The starting design is a 72-residue minibinder that lays two helices against its target, a VapC family toxin from a Bacteroidota type II toxin-antitoxin system. All structures and binding effects here are computed, not measured.

Target sequence: MGTRYLVDTNVIIDYLENKLPENAIAFLDSLEMQLSIISRIELLAWPKIGHQQLNELNGFISVSRVFNLAEDVVLKIIEIRKLYSIKLPDAIIAATALANNLISITRNTADFKRIQNLEVLNPWAIS

Starting binder: HKTRLEIIMENFEALHDGLAAAGDEEGVEQLLEIMDRVFAGRDGEPARAVAPRRRRVRARMLAFIAEARRRR

Backbone model:
């Protein structure tokens, strides 16, 4: 169960900044953290990231599983871009989750819920 | 012995080629904007200098992608 989730970039940021509800933090603490290569890139390029936050981020990524853009993921991204009007970073995350049978943890439920066969969990709705 | 950046660039080259082959110009532009963020600020330059650096990074990424295509 703890290996079924793919956490999007904004949720990772909220988690690291301790902005999530306590039950969401406890849930994420129980997981093997899994993220897309796009999330790793966006986190490392995060504008205005402070030195302490960067140190925490590097530690966090070092113990996380990062999913690369395998050929099947690339093909799925292209398919999603044809079928749905969503931004490329979100399409990469959705394609990664679909190709690896993962549940997408995201606040962007409006766009992600429209994608066929994608399971979505909003961390602010965890009870 | 590939560096972390080389691995990242190879992954995005494949995505760039796929988006371009599908005619997804908006997707290609969004990819290039992401890569601009990867290179922006790496040199410690002030914020006012960011736009010229972004253009140079985009040019280098486009050149990298173009060179990779010629080898195929």
């Amino acid at each position: 169960m703890g290996t079924r989730y793919l956490v999007d970039t904004n949720v990772i940021i909220d988690y690291l900044e301790n902005k999530l509800p306590e039950n969401a933090i406890a849930f994420l603490d129980s997981l093997e953290m899994q993220l897309s290569i796009i999330s790793r890139i966006e986190l490392l390029a995060w504008p205005k990231i402070g030195h302490q936050q960067l140190n925490e981020l590097n530690g966090f990524i070092s113990v996380s599983r990062v999913f690369n853009l395998a050929e099947d993921v690339v093909l799925k991204i292209i398919e999603i871009r044809k079928l749905y009007s969503i931004k490329l970073p979100d399409a990469i995350i959705a394609a990664t989750a679909l190709a690896n049978n993962l549940i997408s943890i995201t606040r962007n439920t409006a766009d992600f819920k429209r994608i066929q066969n994608l399971e979505v969990l909003n961390p602010w709705a965890i009870s | 012995h590939k560096t972390r950046l080389e691995i990242i660039m190879e992954n995005f080259e494949a995505l760039h080629d796929g988006l371009a082959a599908a005619g997804d110009e908006e997707g290609v532009e969004q990819l290039l904007e992401i890569m601009d963020r990867v290179f922006a600020g790496r040199d410690g330059e002030p914020a006012r200098a960011v736009a010229p650096r972004r253009r140079r990074v985009r040019a280098r990424m486009l050149a990298f992608i173009a060179e990779a295509r010629r080898r195929r």

Along binder helix 1, I8 and F12 meet target I41, L15 sits among target L69, I77 and I92, and L19 touches target L88. Helix 2 covers target I38, I41, L88 and P89. In the connecting loop, binder D24 forms a salt bridge with target R81. All mutations below are in the binder.

## Design 1

K2R changes a loop residue with no lasting contact. On helix 1, N11Q replaces a residue resting on target L69, and A14R one grazing target V74. Predicted affinity increases greatly, and all three mutations are kept. In a shifted pose, Q11 and R14 both hydrogen-bond to the target's L69 backbone and touch its N68 and V74, respectively. Longer polar side chains probably reach this loop more easily.

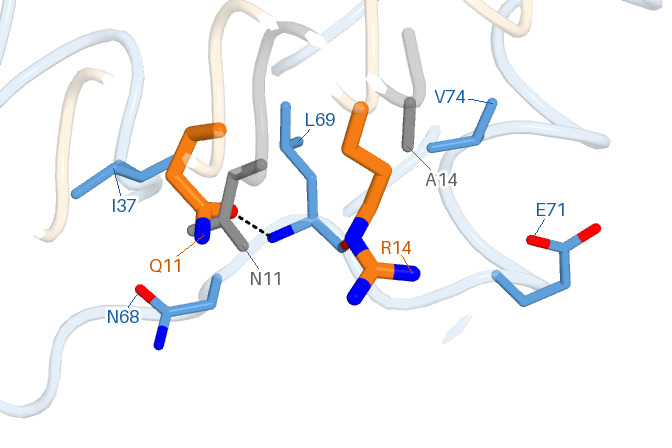
N11Q and A14R, with old side chains gray, new ones orange, and target residues including N68, L69 and V74 blue. In every panel, a dashed line is a polar contact in that particular model; the discussion ignores those that don't recur across predictions.

## Design 2

L15D alters the contact with target L69, I77, L88 and I92, while A22Y, D24V and L31I alter those with target I78, R81 and L88, respectively. The calculation strongly disfavors them against the best design so far. No reliable pose emerges, though burying the charge of D15 among hydrocarbon side chains is a plausible cost.

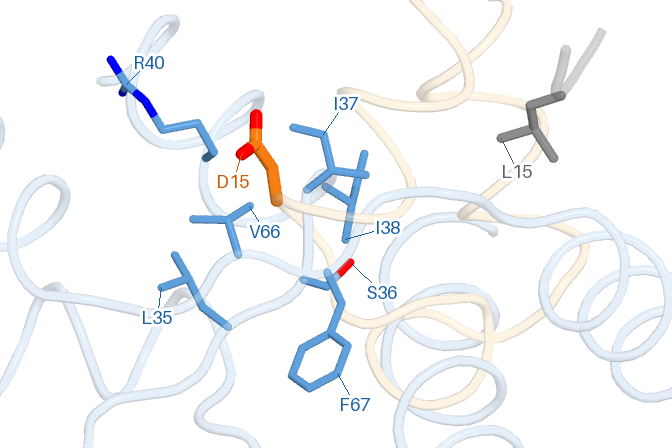
L15D, laid onto the earlier pose, with target I37, I38 and R40.

## Design 3

G18V fills a helix 1 position skimming target V74 and I78. D24V removes the salt bridge, and R42L replaces a loop residue hydrogen-bonded to the target's L44 backbone. By the model, binding is much less likely. The placement is uncertain; lost polar anchors or crowding by valine could be responsible.

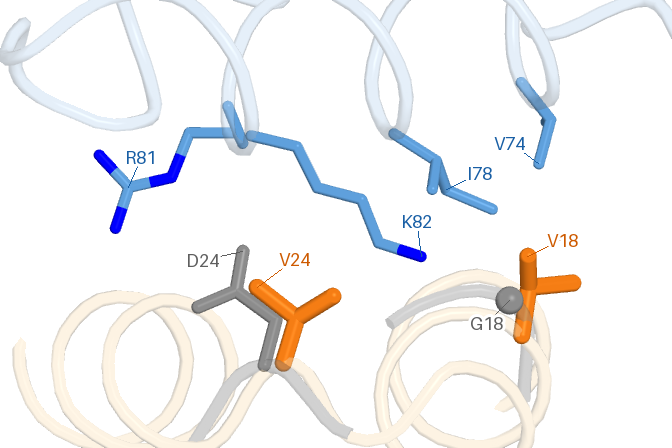
G18V and D24V with target V74, I78, R81 and K82.

## Design 4

L19V shortens a side chain on target L88, G27N adds one near target R81 and L88, and V38N changes the helix 2 contact with target I41. Predicted affinity decreases sharply. The model settles on no clear arrangement, perhaps because hydrophobic cover thins at both ends of the interface.

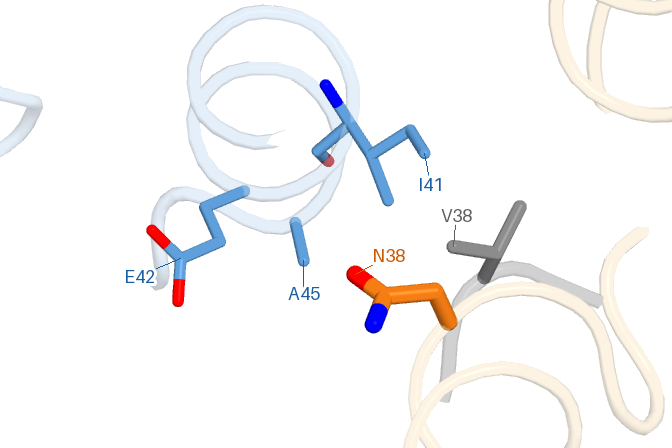
V38N with target I41, E42 and A45.

## Design 5

I8V and V38D change two residues lying on target I41, and G27E replaces the glycine near target R81 and L88. This combination is heavily disfavored by the calculation. The binder sits differently, with E27 at the target's L69 loop and D38 paired with target R81. The new charges may fit poorly in the original arrangement.

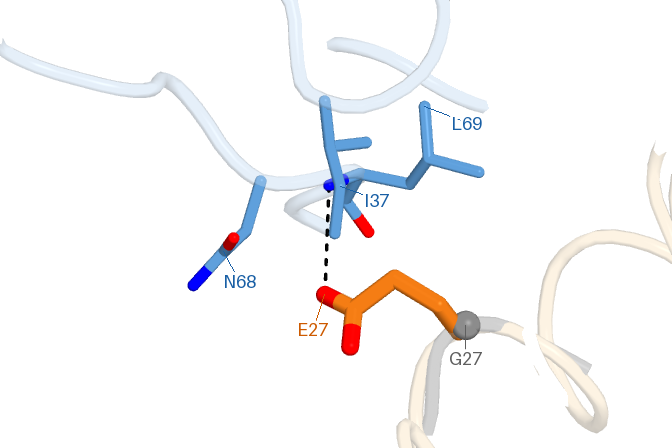
G27E with target I37, N68 and L69, the old binder laid onto the new pose.

## Design 6

I8S and L15I alter helix 1 contacts with target I41 and the patch around target I77. Q30Y replaces a residue bonded to the target's L88 backbone, and I34W one against target I38 and P89. Predicted affinity falls steeply. W34 spreads across more of the target, but Y30 lacks the hydrogen bond and I15 misses target I77 and I92. Extra surface apparently cannot offset those losses.

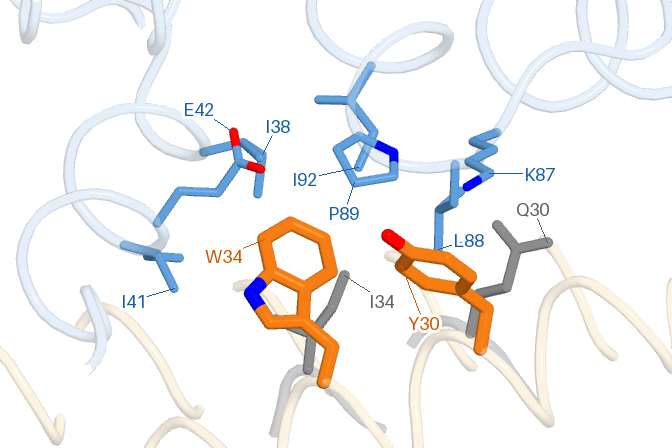
I34W and Q30Y with target I38, I41, L88 and P89.

## Design 7

R4I removes a positive charge lying against target R40 and L44. Q30E changes the partner of the target's L88 backbone, and R37E a helix 2 residue brushing target E42 and A45. The model finds this design less likely to bind. E30 keeps the hydrogen bond and adds a salt bridge to target R81, but the pose shifts. Binder L15, A22 and R42 lose their holds on target L88, I78 and L44, respectively, which may outweigh the gain.

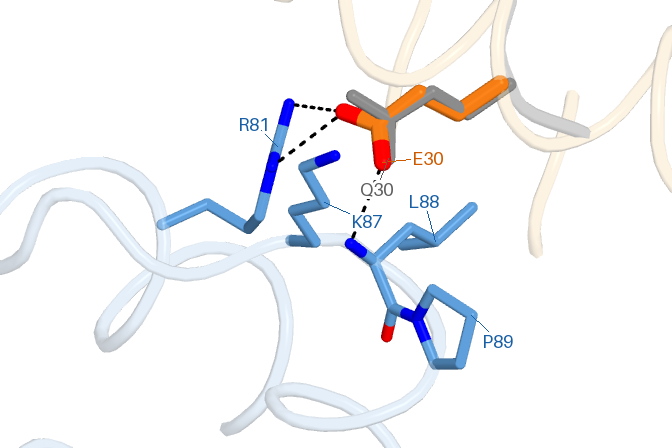
Q30E with target R81, K87, L88 and P89.

## Design 8

Q30E, at target L88, now comes with V38L, at target I41, and I7E, at a helix 1 position without a regular partner. Predicted affinity decreases. L38 still touches target I41 and E30 again pairs with target R81, while binder L15 and A22 again lose target L88 and I78. The repetition suggests that Q30E gains its salt bridge at the expense of packing.

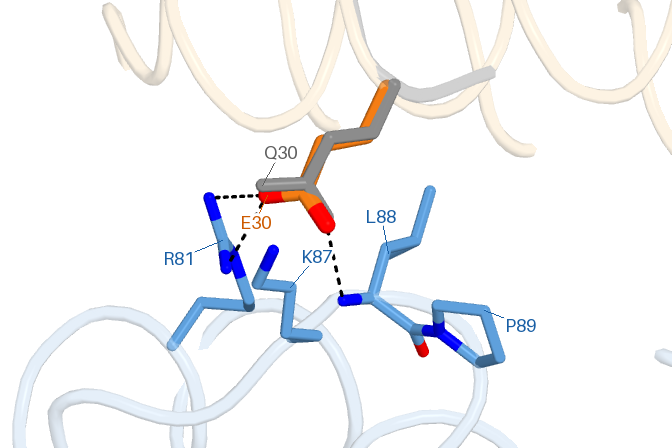
Q30E beside target R81, K87 and L88.

## Design 9

R4I, beside target R40 and L44, and I7E, off the interface, join G18A, where glycine only skims target V74 and I78. The calculation favors the set, making it the best design so far. A18 rests on target I78, and I4 touches target R40 without charge repulsion. Either could explain the gain. Since R4I and I7E are tolerated here, suspicion of Q30E grows.

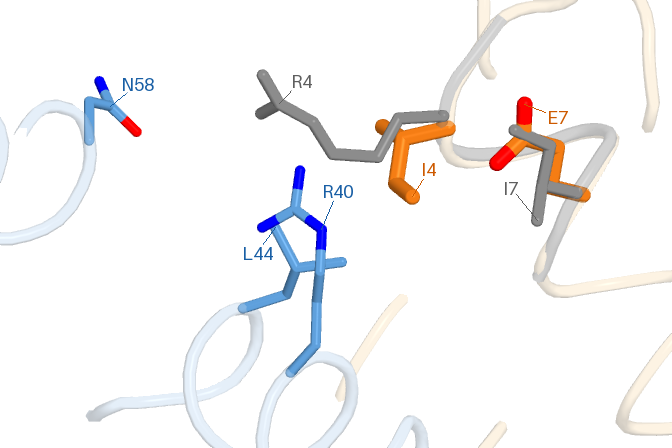
R4I and I7E with target R40, L44 and N58.

## Design 10

L15T changes the residue among target L69, I77 and I92. A18L, L31F and I34R enlarge those on target I78, L88 and P89, respectively. Binding becomes far less likely in the model, which offers no dependable pose. A small polar residue at 15 and added bulk nearby probably spoil the hydrophobic fit.

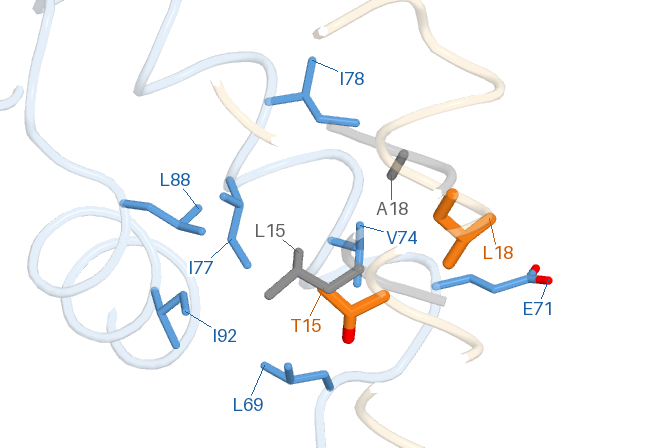
L15T and A18L with target L69, I77, I78 and I92.

## Design 11

Q11Y and R14A replace both partners of the target's L69 backbone, D24N neutralizes the partner of target R81, and I34Y changes the contact with target P89. A large decrease in predicted affinity follows. The binder adopts another pose, with Y11 hydrogen-bonded to target E42 and Y34 to target R40. The former polar anchors likely helped set its orientation.

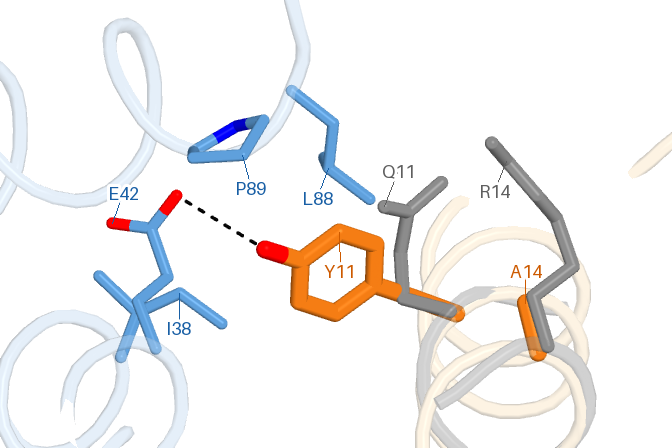
Q11Y and R14A with target I38, E42 and P89, the old binder laid onto the new pose.

## Design 12

A18V and I34F enlarge residues on target I78 and P89, while E26Y changes a helix 2 residue just reaching target R81. The calculation strongly disfavors the result. V18 adds target V74 and F34 moves to target I38, I41 and E42, but binder Q11 loses its backbone hydrogen bond and L15 leaves target I77. The added bulk may wedge helix 1 out of place.

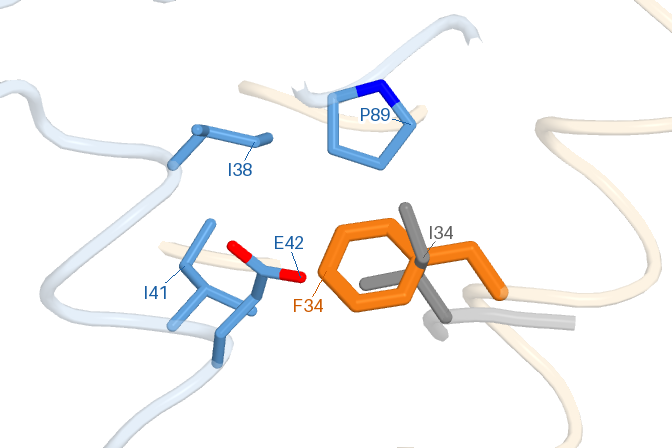
I34F with target I38, I41, E42 and P89.

## Design 13

V38F enlarges the residue on target I41. H16L in helix 1, M35F in helix 2 and G44D in a loop change positions without persistent contacts. Predicted affinity increases, and all four carry forward. F38 spans target I41, L44 and A45, and binder R37 settles against that alanine. Broader hydrophobic cover is the likeliest reason, although the other mutations, still off the interface, may contribute.

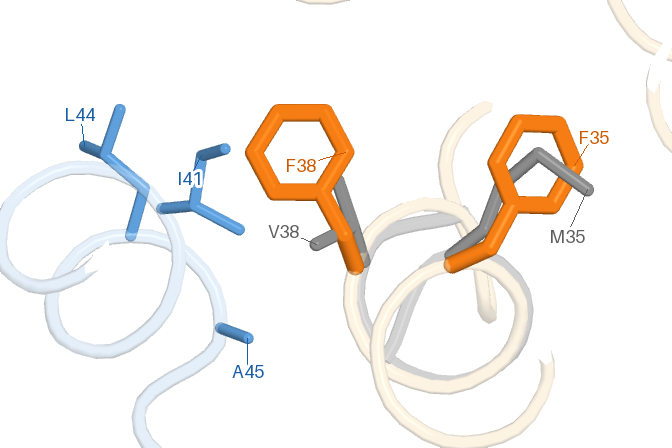
V38F and M35F with target I41, L44 and A45.

## Design 14

I4L, I8W and R37P change residues on target R40, I41 and A45, respectively, and D24I removes the salt bridge. This design is much less likely to bind, by the model. L4 and W8 keep the same partners and I24 touches target I78 and R81, but P37 loses contact and binder R42 loses its hydrogen bond. Proline may distort helix 2, compounding the missing charge pair.

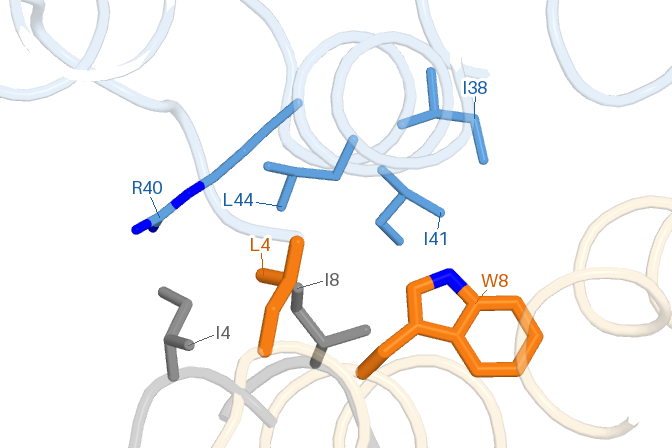
I8W and I4L with target I38, R40, I41 and L44.

## Design 15

I4R restores arginine beside target R40, L15S shrinks the residue on target L69 and I92, and Q30A trims the partner of target K87 and L88. Predicted affinity drops far below that of the best design so far. No pose is trustworthy, so repulsion, lost packing and a lost hydrogen bond all remain possible causes.

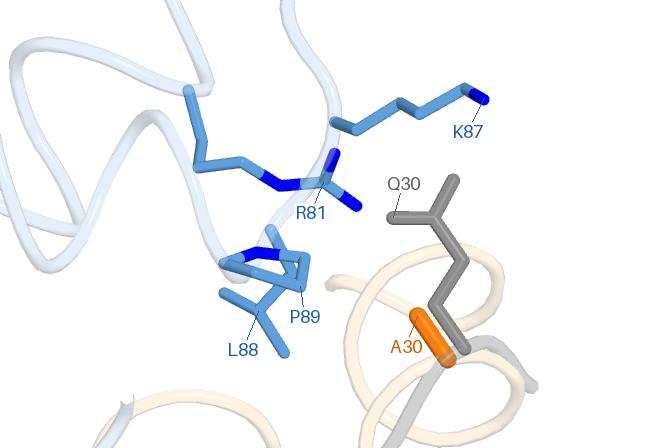
Q30A with target R81, K87, L88 and P89.

## Design 16

Q11L replaces a partner of the target's L69 backbone, L19F enlarges the residue on target L88, and F38I shrinks the one over target I41, L44 and A45. The set is strongly disfavored by the calculation. F19 gains target I77, I78 and R81, but L11 lacks the hydrogen bond, I38 keeps only target I41, and binder L15 leaves target I92. These losses probably dominate.

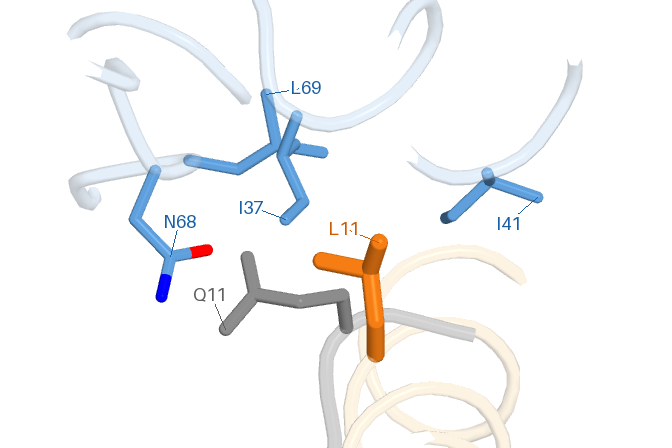
Q11L with target I37, I41, N68 and L69.

## Design 17

A18R changes the residue on target I78, while L19K and L31F change two on target L88. The model rates binding as far less likely and gives no firm placement. Long cationic side chains probably suit neither this hydrophobic patch nor the nearby target R81.

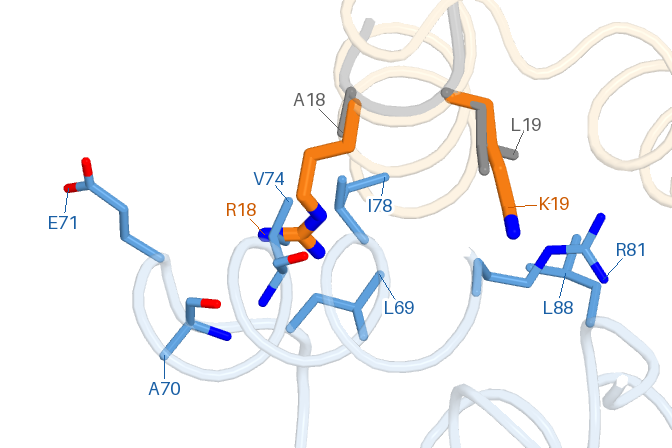
L19K and A18R, laid onto the earlier pose, with target V74, I78, R81 and L88.

## The resulting binder

Design 13 is the best overall, with a confidently modelled interface and predicted affinity far above the start. It carries K2R, R4I, I7E, N11Q, A14R, H16L, G18A, M35F, V38F and G44D.

Final binder: HRTILEEIMEQFERLLDALAAAGDEEGVEQLLEIFDRFFAGRDDEPARAVAPRRRRVRARMLAFIAEARRRR

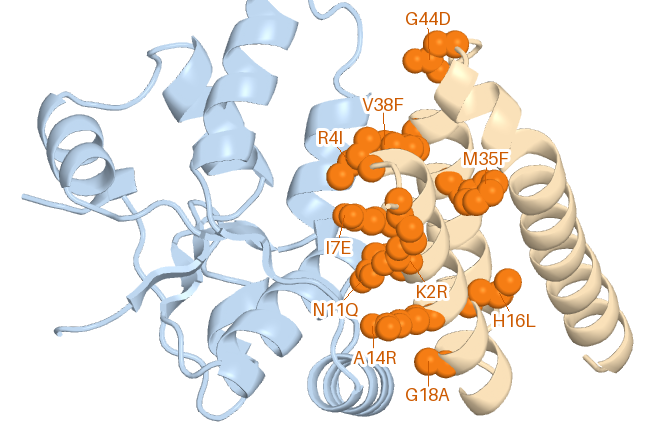
The final complex, with the target pale blue, the binder pale orange and side chains that differ from the start as orange spheres.

Because mutations always come in groups, preferences at single positions are inferences. The predictions favor a closely fitted aliphatic center: binder L15 on target L69 and I92, binder L19 and L31 on target L88, binder I34 on target I38 and P89, and binder I8, alongside the aromatic F12, on target I41. Size preferences are local. A small alanine suits binder position 18 against target I78, whereas phenylalanine suits position 38 over target I41, L44 and A45.

Around this center, the predictions favor polar anchors: binder Q11 and R14 to the target's L69 backbone, Q30 to its L88 backbone, R42 to its L44 backbone, and D24 to its R81 side chain. An uncharged binder residue 4 appears to suit target R40. They disfavor designs with polar residues at binder positions 15 or 38, anything larger than alanine at 18, bulkier residues at 34, glutamate at 30, or no acid at 24. New contacts seldom raise predicted affinity when existing anchors or packing give way.